# Side-chain swaps in a minibinder against a bacteriocin immunity protein

The target is a bacteriocin immunity protein from Lactobacillus, a kind of protein that protects a bacterium from its own antimicrobial peptide. The binding site combines helical surface with an intervening loop.

Target sequence: MHELKAQLVKVKQKVADDSAAVALINHALSNLEQGVNLDKVIFDLKRDLNNYALSHNFKLPQPLTELQLKLDENPNKWRDAGLTGSMSSTKKSISNLTT

Starting binder, 94 residues: SNLGPGSKVTVAVQAFLLDDGKPVLLIFVSVNGVVRSAIIPVKASEIPDPEYRVRIDANGKTLDEVLDLVRDNIKKLSEKVRKRVVDVVRKLLN

Predicted starting complex, target first:
Amino acid sequence: MHELKAQLVKVKQKVADDSAAVALINHALSNLEQGVNLDKVIFDLKRDLNNYALSHNFKLPQPLTELQLKLDENPNKWRDAGLTGSMSSTKKSISNLTT
Amino acid sequence: SNLGPGSKVTVAVQAFLLDDGKPVLLIFVSVNGVVRSAIIPVKASEIPDPEYRVRIDANGKTLDEVLDLVRDNIKKLSEKVRKRVVDVVRKLLN
Repeated sequence: MHELKAQLVKVKQKVADDSAAVALINHALSNLEQGVNLDKVIFDLKRDLNNYALSHNFKLPQPLTELQLKLDENPNKWRDAGLTGSMSSTKKSISNLTT
Repeated sequence: SNLGPGSKVTVAVQAFLLDDGKPVLLIFVSVNGVVRSAIIPVKASEIPDPEYRVRIDANGKTLDEVLDLVRDNIKKLSEKVRKRVVDVVRKLLN
């Protein structure tokens, strides 16, 4: 939680002149502050990054690309060490396939 | 996802240099406006340059036709990376 919030604040400063990027970061920050489940915050942020890319000809600014990479590498990086084994998420990918 | 006649399909493959100088490939697949993505770490020797970018419009194509178009458009990547890109695109289309 602390590390994800710190990373989002850092990225927000790097993209401060891009209102669409700031908005998607602020949405994730707001969800963290409201106590939304961390897995859902990350899932929605990944979806918002993909939608940003779609609307920008699949070009991500470098700070957003680095954020996306970090979100994909290890979701346990953002949690306490006691959540080992929660990386099995293929079922979640299937449940996100909508028309 | 639903490929074939009437589908709107785009595949994008592009290189980025991270702040520490490490290259990655970012892969986007859009099917009827629904976007999925993946990131593949690569070596600098495996890509033609750090600004490498291709966009492939594959509207109306079947899965196999999309994969053939990807193979045809990424030949500047190393053989190892090409195989991995095709595998990733296949997974993102499913």

All structures and binding effects described here come from computation and have not been measured in a laboratory.

The target's loop presents Asn57, Phe58, Lys59 and Leu60. It is flanked by Asn50, Ala53 and Leu54 on one helical stretch and by Gln62, Thr65, Glu66, Gln68 and Leu69 on another. The binder meets this surface mainly with its beta strands. Each mutant is made from the best design so far, called the incumbent, and compared with it.

## Arg53 to Tyr

Arg53, on the binder's fourth strand, hydrogen bonds to the backbone of target Asn57 and lies against Lys59. With tyrosine here, predicted binding is about the same, and the incumbent stays.

Tyrosine keeps both contacts, while binder Leu18 gains one with target Glu66. Reach and a hydrogen bond donor may matter more here than positive charge.

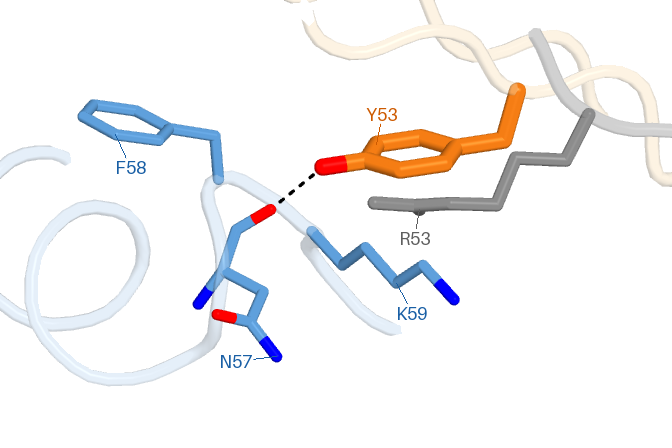
Arg53 to Tyr, with the old side chain in gray, the new one in orange, and target Asn57, Phe58 and Lys59 in blue. Dashes in these pictures mark polar contacts in a single prediction; a bond that most other predictions lack is treated as absent in the text.

## Phe28 to Met

Phe28, on the binder's second strand, rests against target Ala53, Phe58 and Leu60. The swap to methionine is computed to be unfavorable and is dropped.

The mutant cannot be placed reliably on the target, so its contacts are unknown. A flexible chain plausibly fills this nonpolar patch less well than a broad, rigid ring.

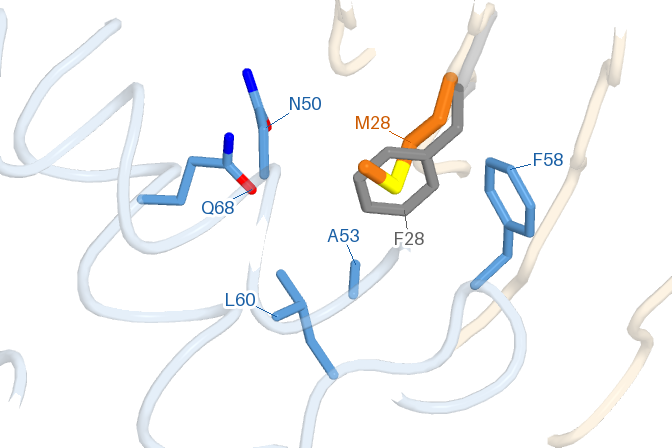
Phe28 to Met, with target Ala53, Phe58 and Leu60.

## Ala12 to Leu

On the binder's first strand, the methyl group of Ala12 touches target Phe58. Replacing it with leucine is expected to hurt, so alanine stays.

No trustworthy bound arrangement emerges. One possible explanation is that the space beside the target's ring is too tight for three more carbons.

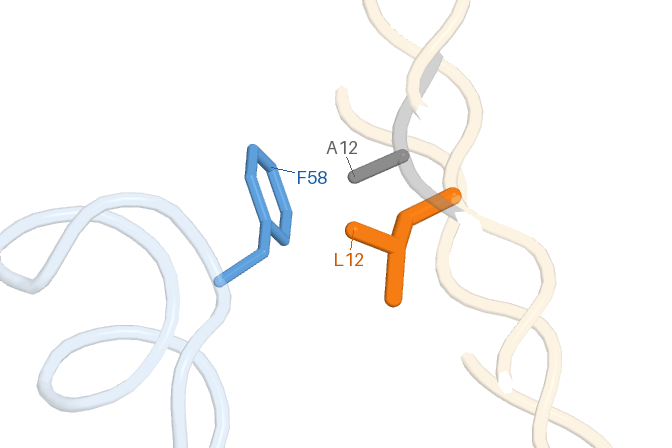
Ala12 to Leu, beside target Phe58.

## Arg36 to Leu

Arg36, on the binder's third strand, only grazes target Asn50. Leucine is computed to be about neutral and is not adopted.

It makes the same marginal contact. Elsewhere, binder Arg53 loses its hydrogen bond to the backbone of target Asn57 and sits near the like charge of Lys59, with little net effect.

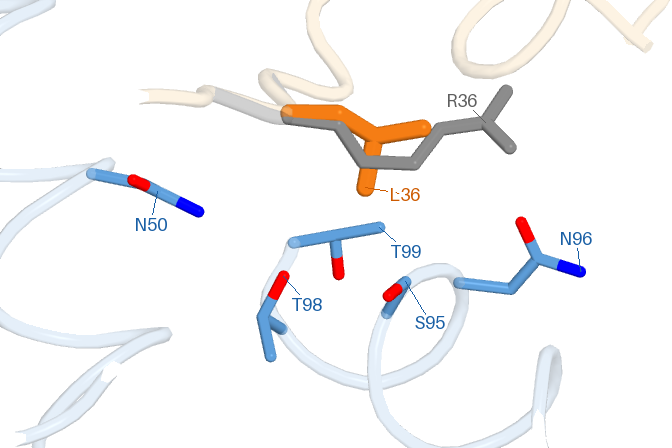
Arg36 to Leu, with the old binder laid onto the new pose, near target Asn50, Ser95, Asn96, Thr98 and Thr99.

## Phe28 to Gln

This mutant puts glutamine in place of the binder ring that meets target Ala53, Phe58 and Leu60. Predicted binding is weaker, and Phe28 is retained.

The modelled pose is too uncertain to interpret. An amide is generally a poor partner for nonpolar groups, but since methionine also falls short, the ring's shape probably matters along with its hydrophobicity.

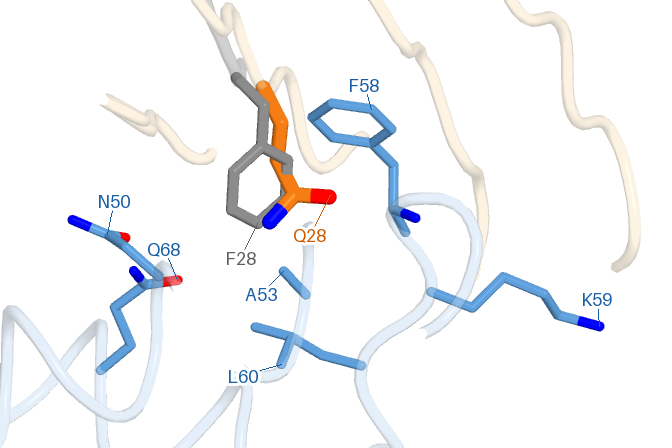
Phe28 to Gln, with target Ala53, Phe58, Lys59 and Leu60.

## Arg36 to Gln

Binder Arg36, at the fringe of target Asn50, now becomes glutamine. The calculation shows no clear preference, and the incumbent stands.

Glutamine also just brushes Asn50, and binder Ser30 loses contact with target Phe58. Charged, nonpolar and neutral polar residues fare alike at position 36, suggesting that this side chain contributes little.

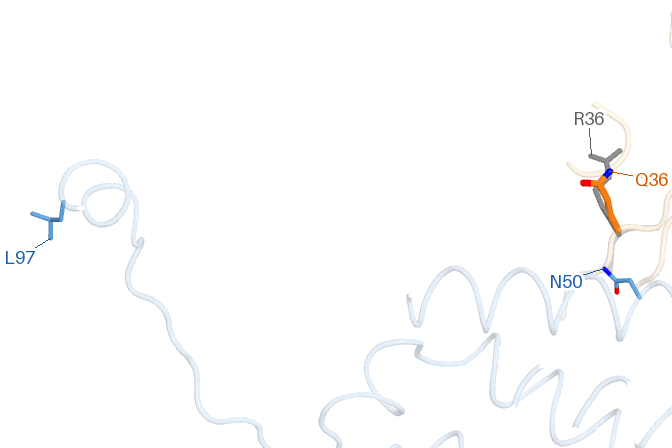
Arg36 to Gln, with target Asn50 and Leu97.

## Val35 to Asp

Val35, on the binder's third strand, sits against target Asn50 and Leu54. Aspartate is disfavored by the calculation and is set aside.

Where this mutant would sit is unclear. Burying a carboxylate against leucine would strip away its water without supplying an opposite charge, a likely source of the penalty.

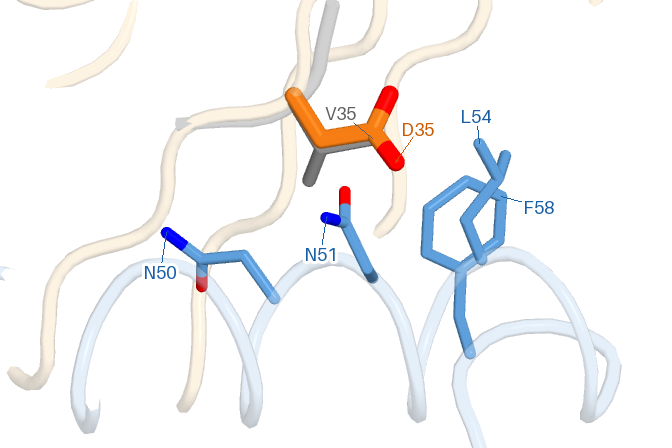
Val35 to Asp, with the mutant laid onto the earlier design's pose, near target Asn50, Asn51, Leu54 and Phe58.

## Phe16 to Val

Phe16, on the binder's first strand, leans on target Thr65. With valine, predicted binding is much stronger, and this mutant becomes the incumbent.

The binder shifts on the target, and Val16 touches both Gln62 and Thr65. Binder Leu18 reaches target Glu66, although binder Arg53 comes near the positive charge of Lys59. Valine is compact and well suited to strands, and removing the bulky ring may let the surfaces settle together.

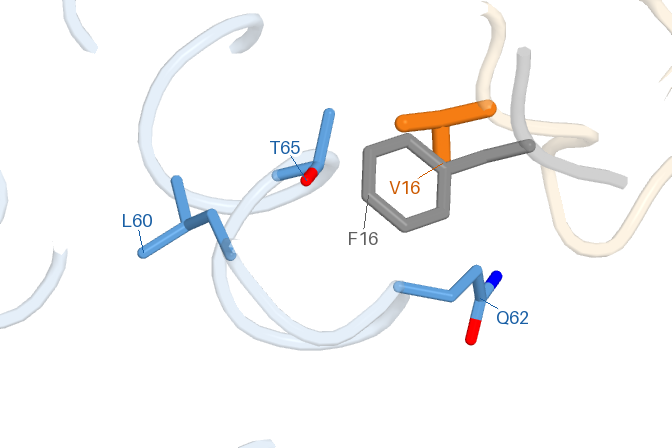
Phe16 to Val, with target Leu60, Gln62 and Thr65.

## Leu26 to Trp

In the new incumbent, Leu26 on the second strand contacts target Leu60. Tryptophan is computed to be strongly unfavorable and is rejected.

Its ring touches target Leu60, Thr65 and Gln68, but other contacts disappear: binder Val16 leaves Gln62, the backbone of binder Val35 loses a hydrogen bond to Asn50, and binder Arg53 loses one to the backbone of Phe58. The added bulk seems to make local contact at the expense of the wider fit.

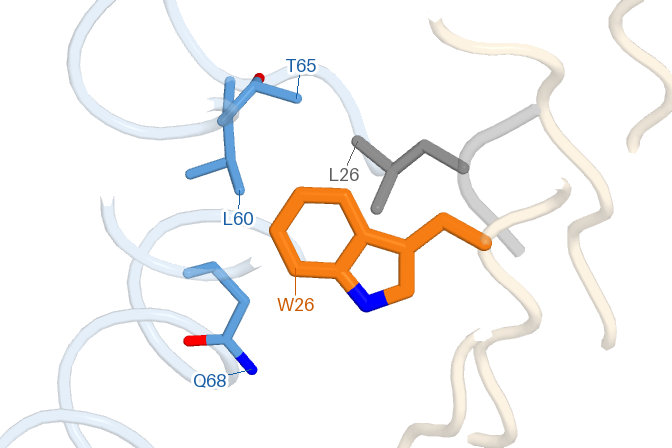
Leu26 to Trp, with target Leu60, Thr65 and Gln68.

## Val24 to Ser

Val24, on the binder's second strand, makes only glancing contact with target Thr65. Serine is expected to hurt greatly, so valine remains.

Ser24 has no lasting target contact, and the binder moves. Its Leu17 backbone gains a hydrogen bond to target Gln62, but its Val16, Leu18 and Leu26 part from Gln62, Glu66 and Leu60, respectively. Valine may support the strand and its neighbors, which would make it important despite touching little.

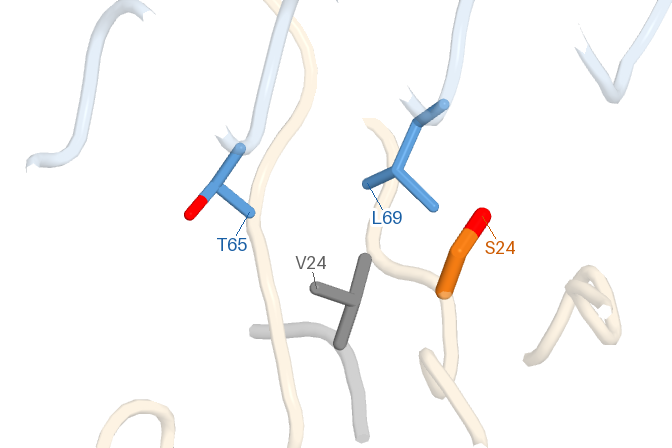
Val24 to Ser, with target Thr65 and Leu69.

## Pro41 to Ser

Pro41, on the binder's third strand, has no consistent contact with the target. Serine leaves predicted binding essentially unchanged and is not carried forward.

It finds no steady partner either, and proline's rigidity appears dispensable here.

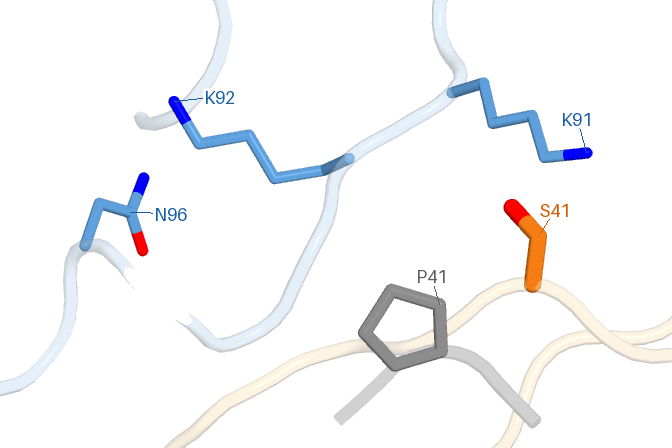
Pro41 to Ser, with target Lys91, Lys92 and Asn96.

## Arg84 to Lys

Arg84 lies in the binder's second helix and has no regular partner on the target. Lysine is computed to make little difference, so the incumbent is kept.

The new side chain likewise stays unengaged. A swap that preserves charge outside the main interface presumably disturbs little.

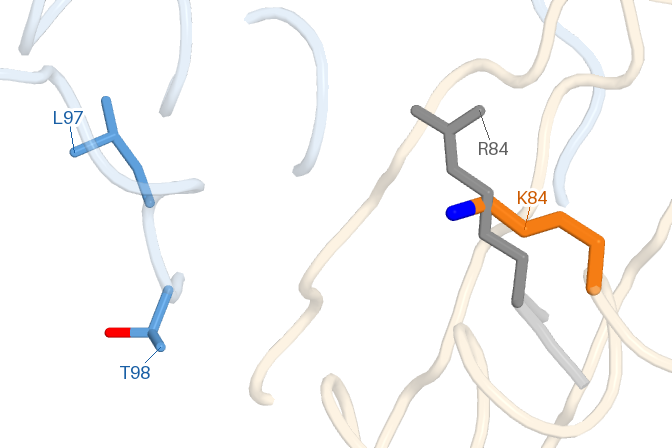
Arg84 to Lys, with target Leu97 and Thr98.

## Leu26 to Arg

Binder Leu26, which touches target Leu60, is replaced by arginine. The swap is heavily disfavored by the calculation and is discarded.

Arginine still reaches Leu60, while binder Arg53 loses its hydrogen bond to the backbone of target Phe58. That alone hardly explains so large an effect. As with tryptophan, excess size is a plausible cause, perhaps compounded by partly burying a charge.

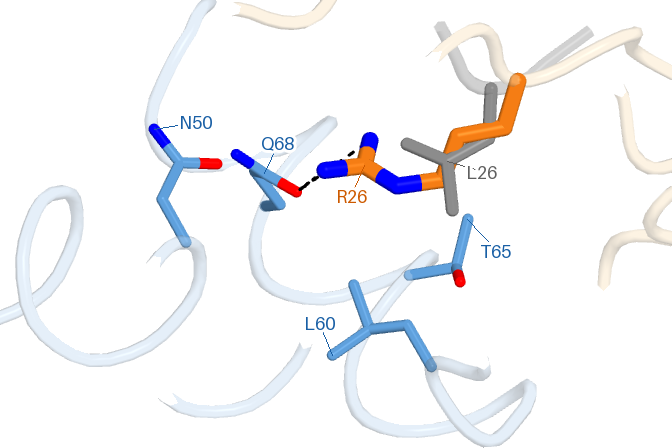
Leu26 to Arg, with target Asn50, Leu60, Thr65 and Gln68.

## Arg53 to Val

In the incumbent, Arg53 hydrogen bonds to the target backbone at Asn57 and Phe58 and lies along Lys59 despite their like charges. Predicted binding is weaker with valine, and arginine stays.

Val53 makes no persistent contact. Binder Arg55 also trades the side chain of target Asn57 for its backbone and loses touch with Phe58. Unlike arginine and tyrosine, valine has neither length nor a side-chain donor, which probably outweighs any relief of repulsion.

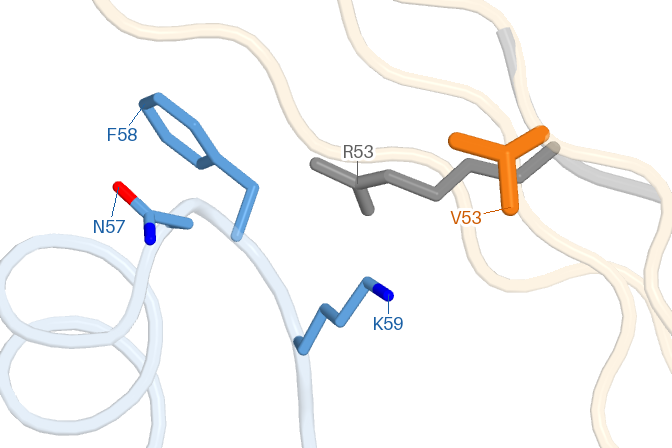
Arg53 to Val, with target Asn57, Phe58 and Lys59.

## Ala38 to Lys

Ala38, on the binder's third strand, lies just within reach of target Gln68. Lysine is computed to be favorable and joins Val16 in a new incumbent.

Lys38 itself has no stable target contact. Binder Gln14 gains a hydrogen bond to the backbone of target Leu60, while binder Arg53 loses both its bond to the Phe58 backbone and its close approach to the charge of Lys59. The benefit may be indirect; the contacts do not establish its cause.

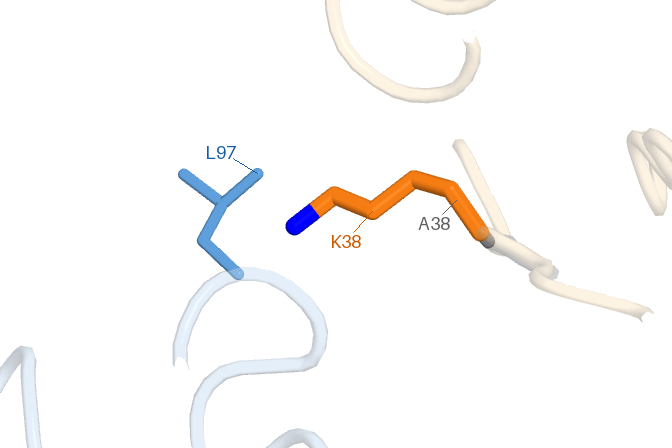
Ala38 to Lys, with target Leu97.

## Leu26 to Asn

Binder Leu26 now rests against target Leu60 and Thr65. Swapping it for asparagine is expected to help, and the mutant takes over as incumbent.

Asn26 hydrogen bonds to target Gln68. Binder Gln14 settles against Leu60 as binder Phe28 leaves it, and binder Arg55 loses contact with Phe58. Asparagine is compact, unlike tryptophan and arginine, so it probably offers a polar partner without crowding the interface, though those two were tried without Lys38.

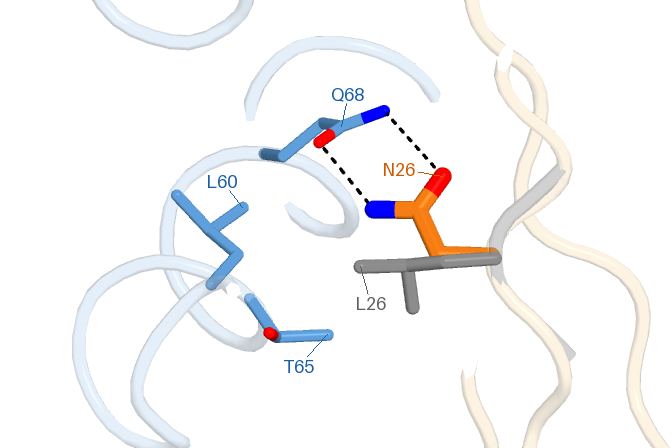
Leu26 to Asn, with target Leu60, Thr65 and Gln68.

## Asp19 to Thr

Asp19, in a binder loop, forms a salt bridge with target Lys14 and a hydrogen bond with Gln62. It also touches the similarly charged Glu66 and makes a backbone hydrogen bond to it. With threonine, predicted binding is about equal, so aspartate is kept.

Thr19 preserves the backbone bond and adds a side-chain hydrogen bond to Glu66, but gives up Lys14 and Gln62. The new bond and the relieved repulsion may offset those losses.

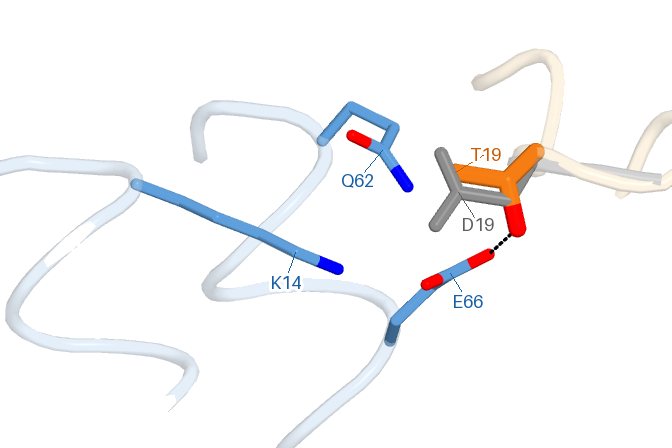
Asp19 to Thr, with target Lys14, Gln62 and Glu66.

## The design with Val16, Asn26 and Lys38

The best design overall carries Phe16 to Val, Ala38 to Lys and Leu26 to Asn. Its predicted binding is much stronger than that of the starting binder, and its interface is modelled with confidence.

Final sequence: SNLGPGSKVTVAVQAVLLDDGKPVLNIFVSVNGVVRSKIIPVKASEIPDPEYRVRIDANGKTLDEVLDLVRDNIKKLSEKVRKRVVDVVRKLLN

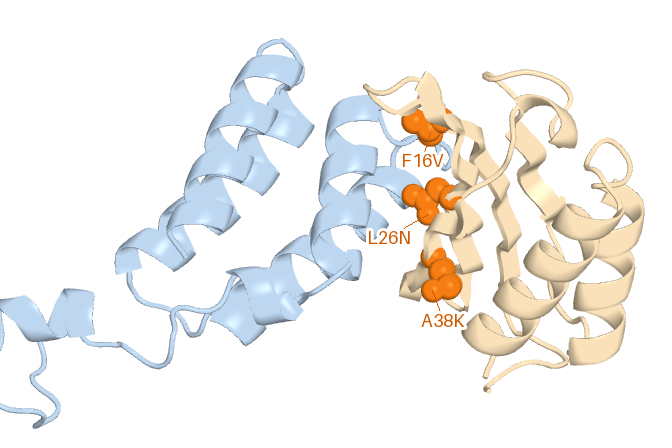
The whole final complex, with the target in pale blue, the binder in pale orange, and the side chains that differ from the start as orange spheres.

## What this target wants from a binder

The predictions favor a close fit around target Phe58, supplied by binder Thr10, Ala12, Phe28, Ser30 and Val35. Among the residues tried, they prefer a small side chain at position 12, an aromatic ring at 28 and a nonpolar group at 35. At binder position 53, they favor a long hydrogen bond donor, arginine or tyrosine, that reaches the backbone of the target's loop. Binder Gln14 and Arg55 also bond to that loop, though neither is varied.

Along the target's helices, the calculation favors compact binder residues: valine at 16 against Gln62 and Thr65, asparagine at 26 bonding to Gln68, and valine at 24 in a probable supporting role. Binder Leu18, Ser37 and Ile39 add contacts whose importance is untested. Lysine is preferred to alanine at 38 for unclear reasons, while positions 19, 36, 41 and 84 tolerate the swaps tried.

The predictions argue against bulky side chains at binder positions 12, 16 and 26, loss of the ring at 28, aspartate at 35, serine at 24 and a short nonpolar residue at 53.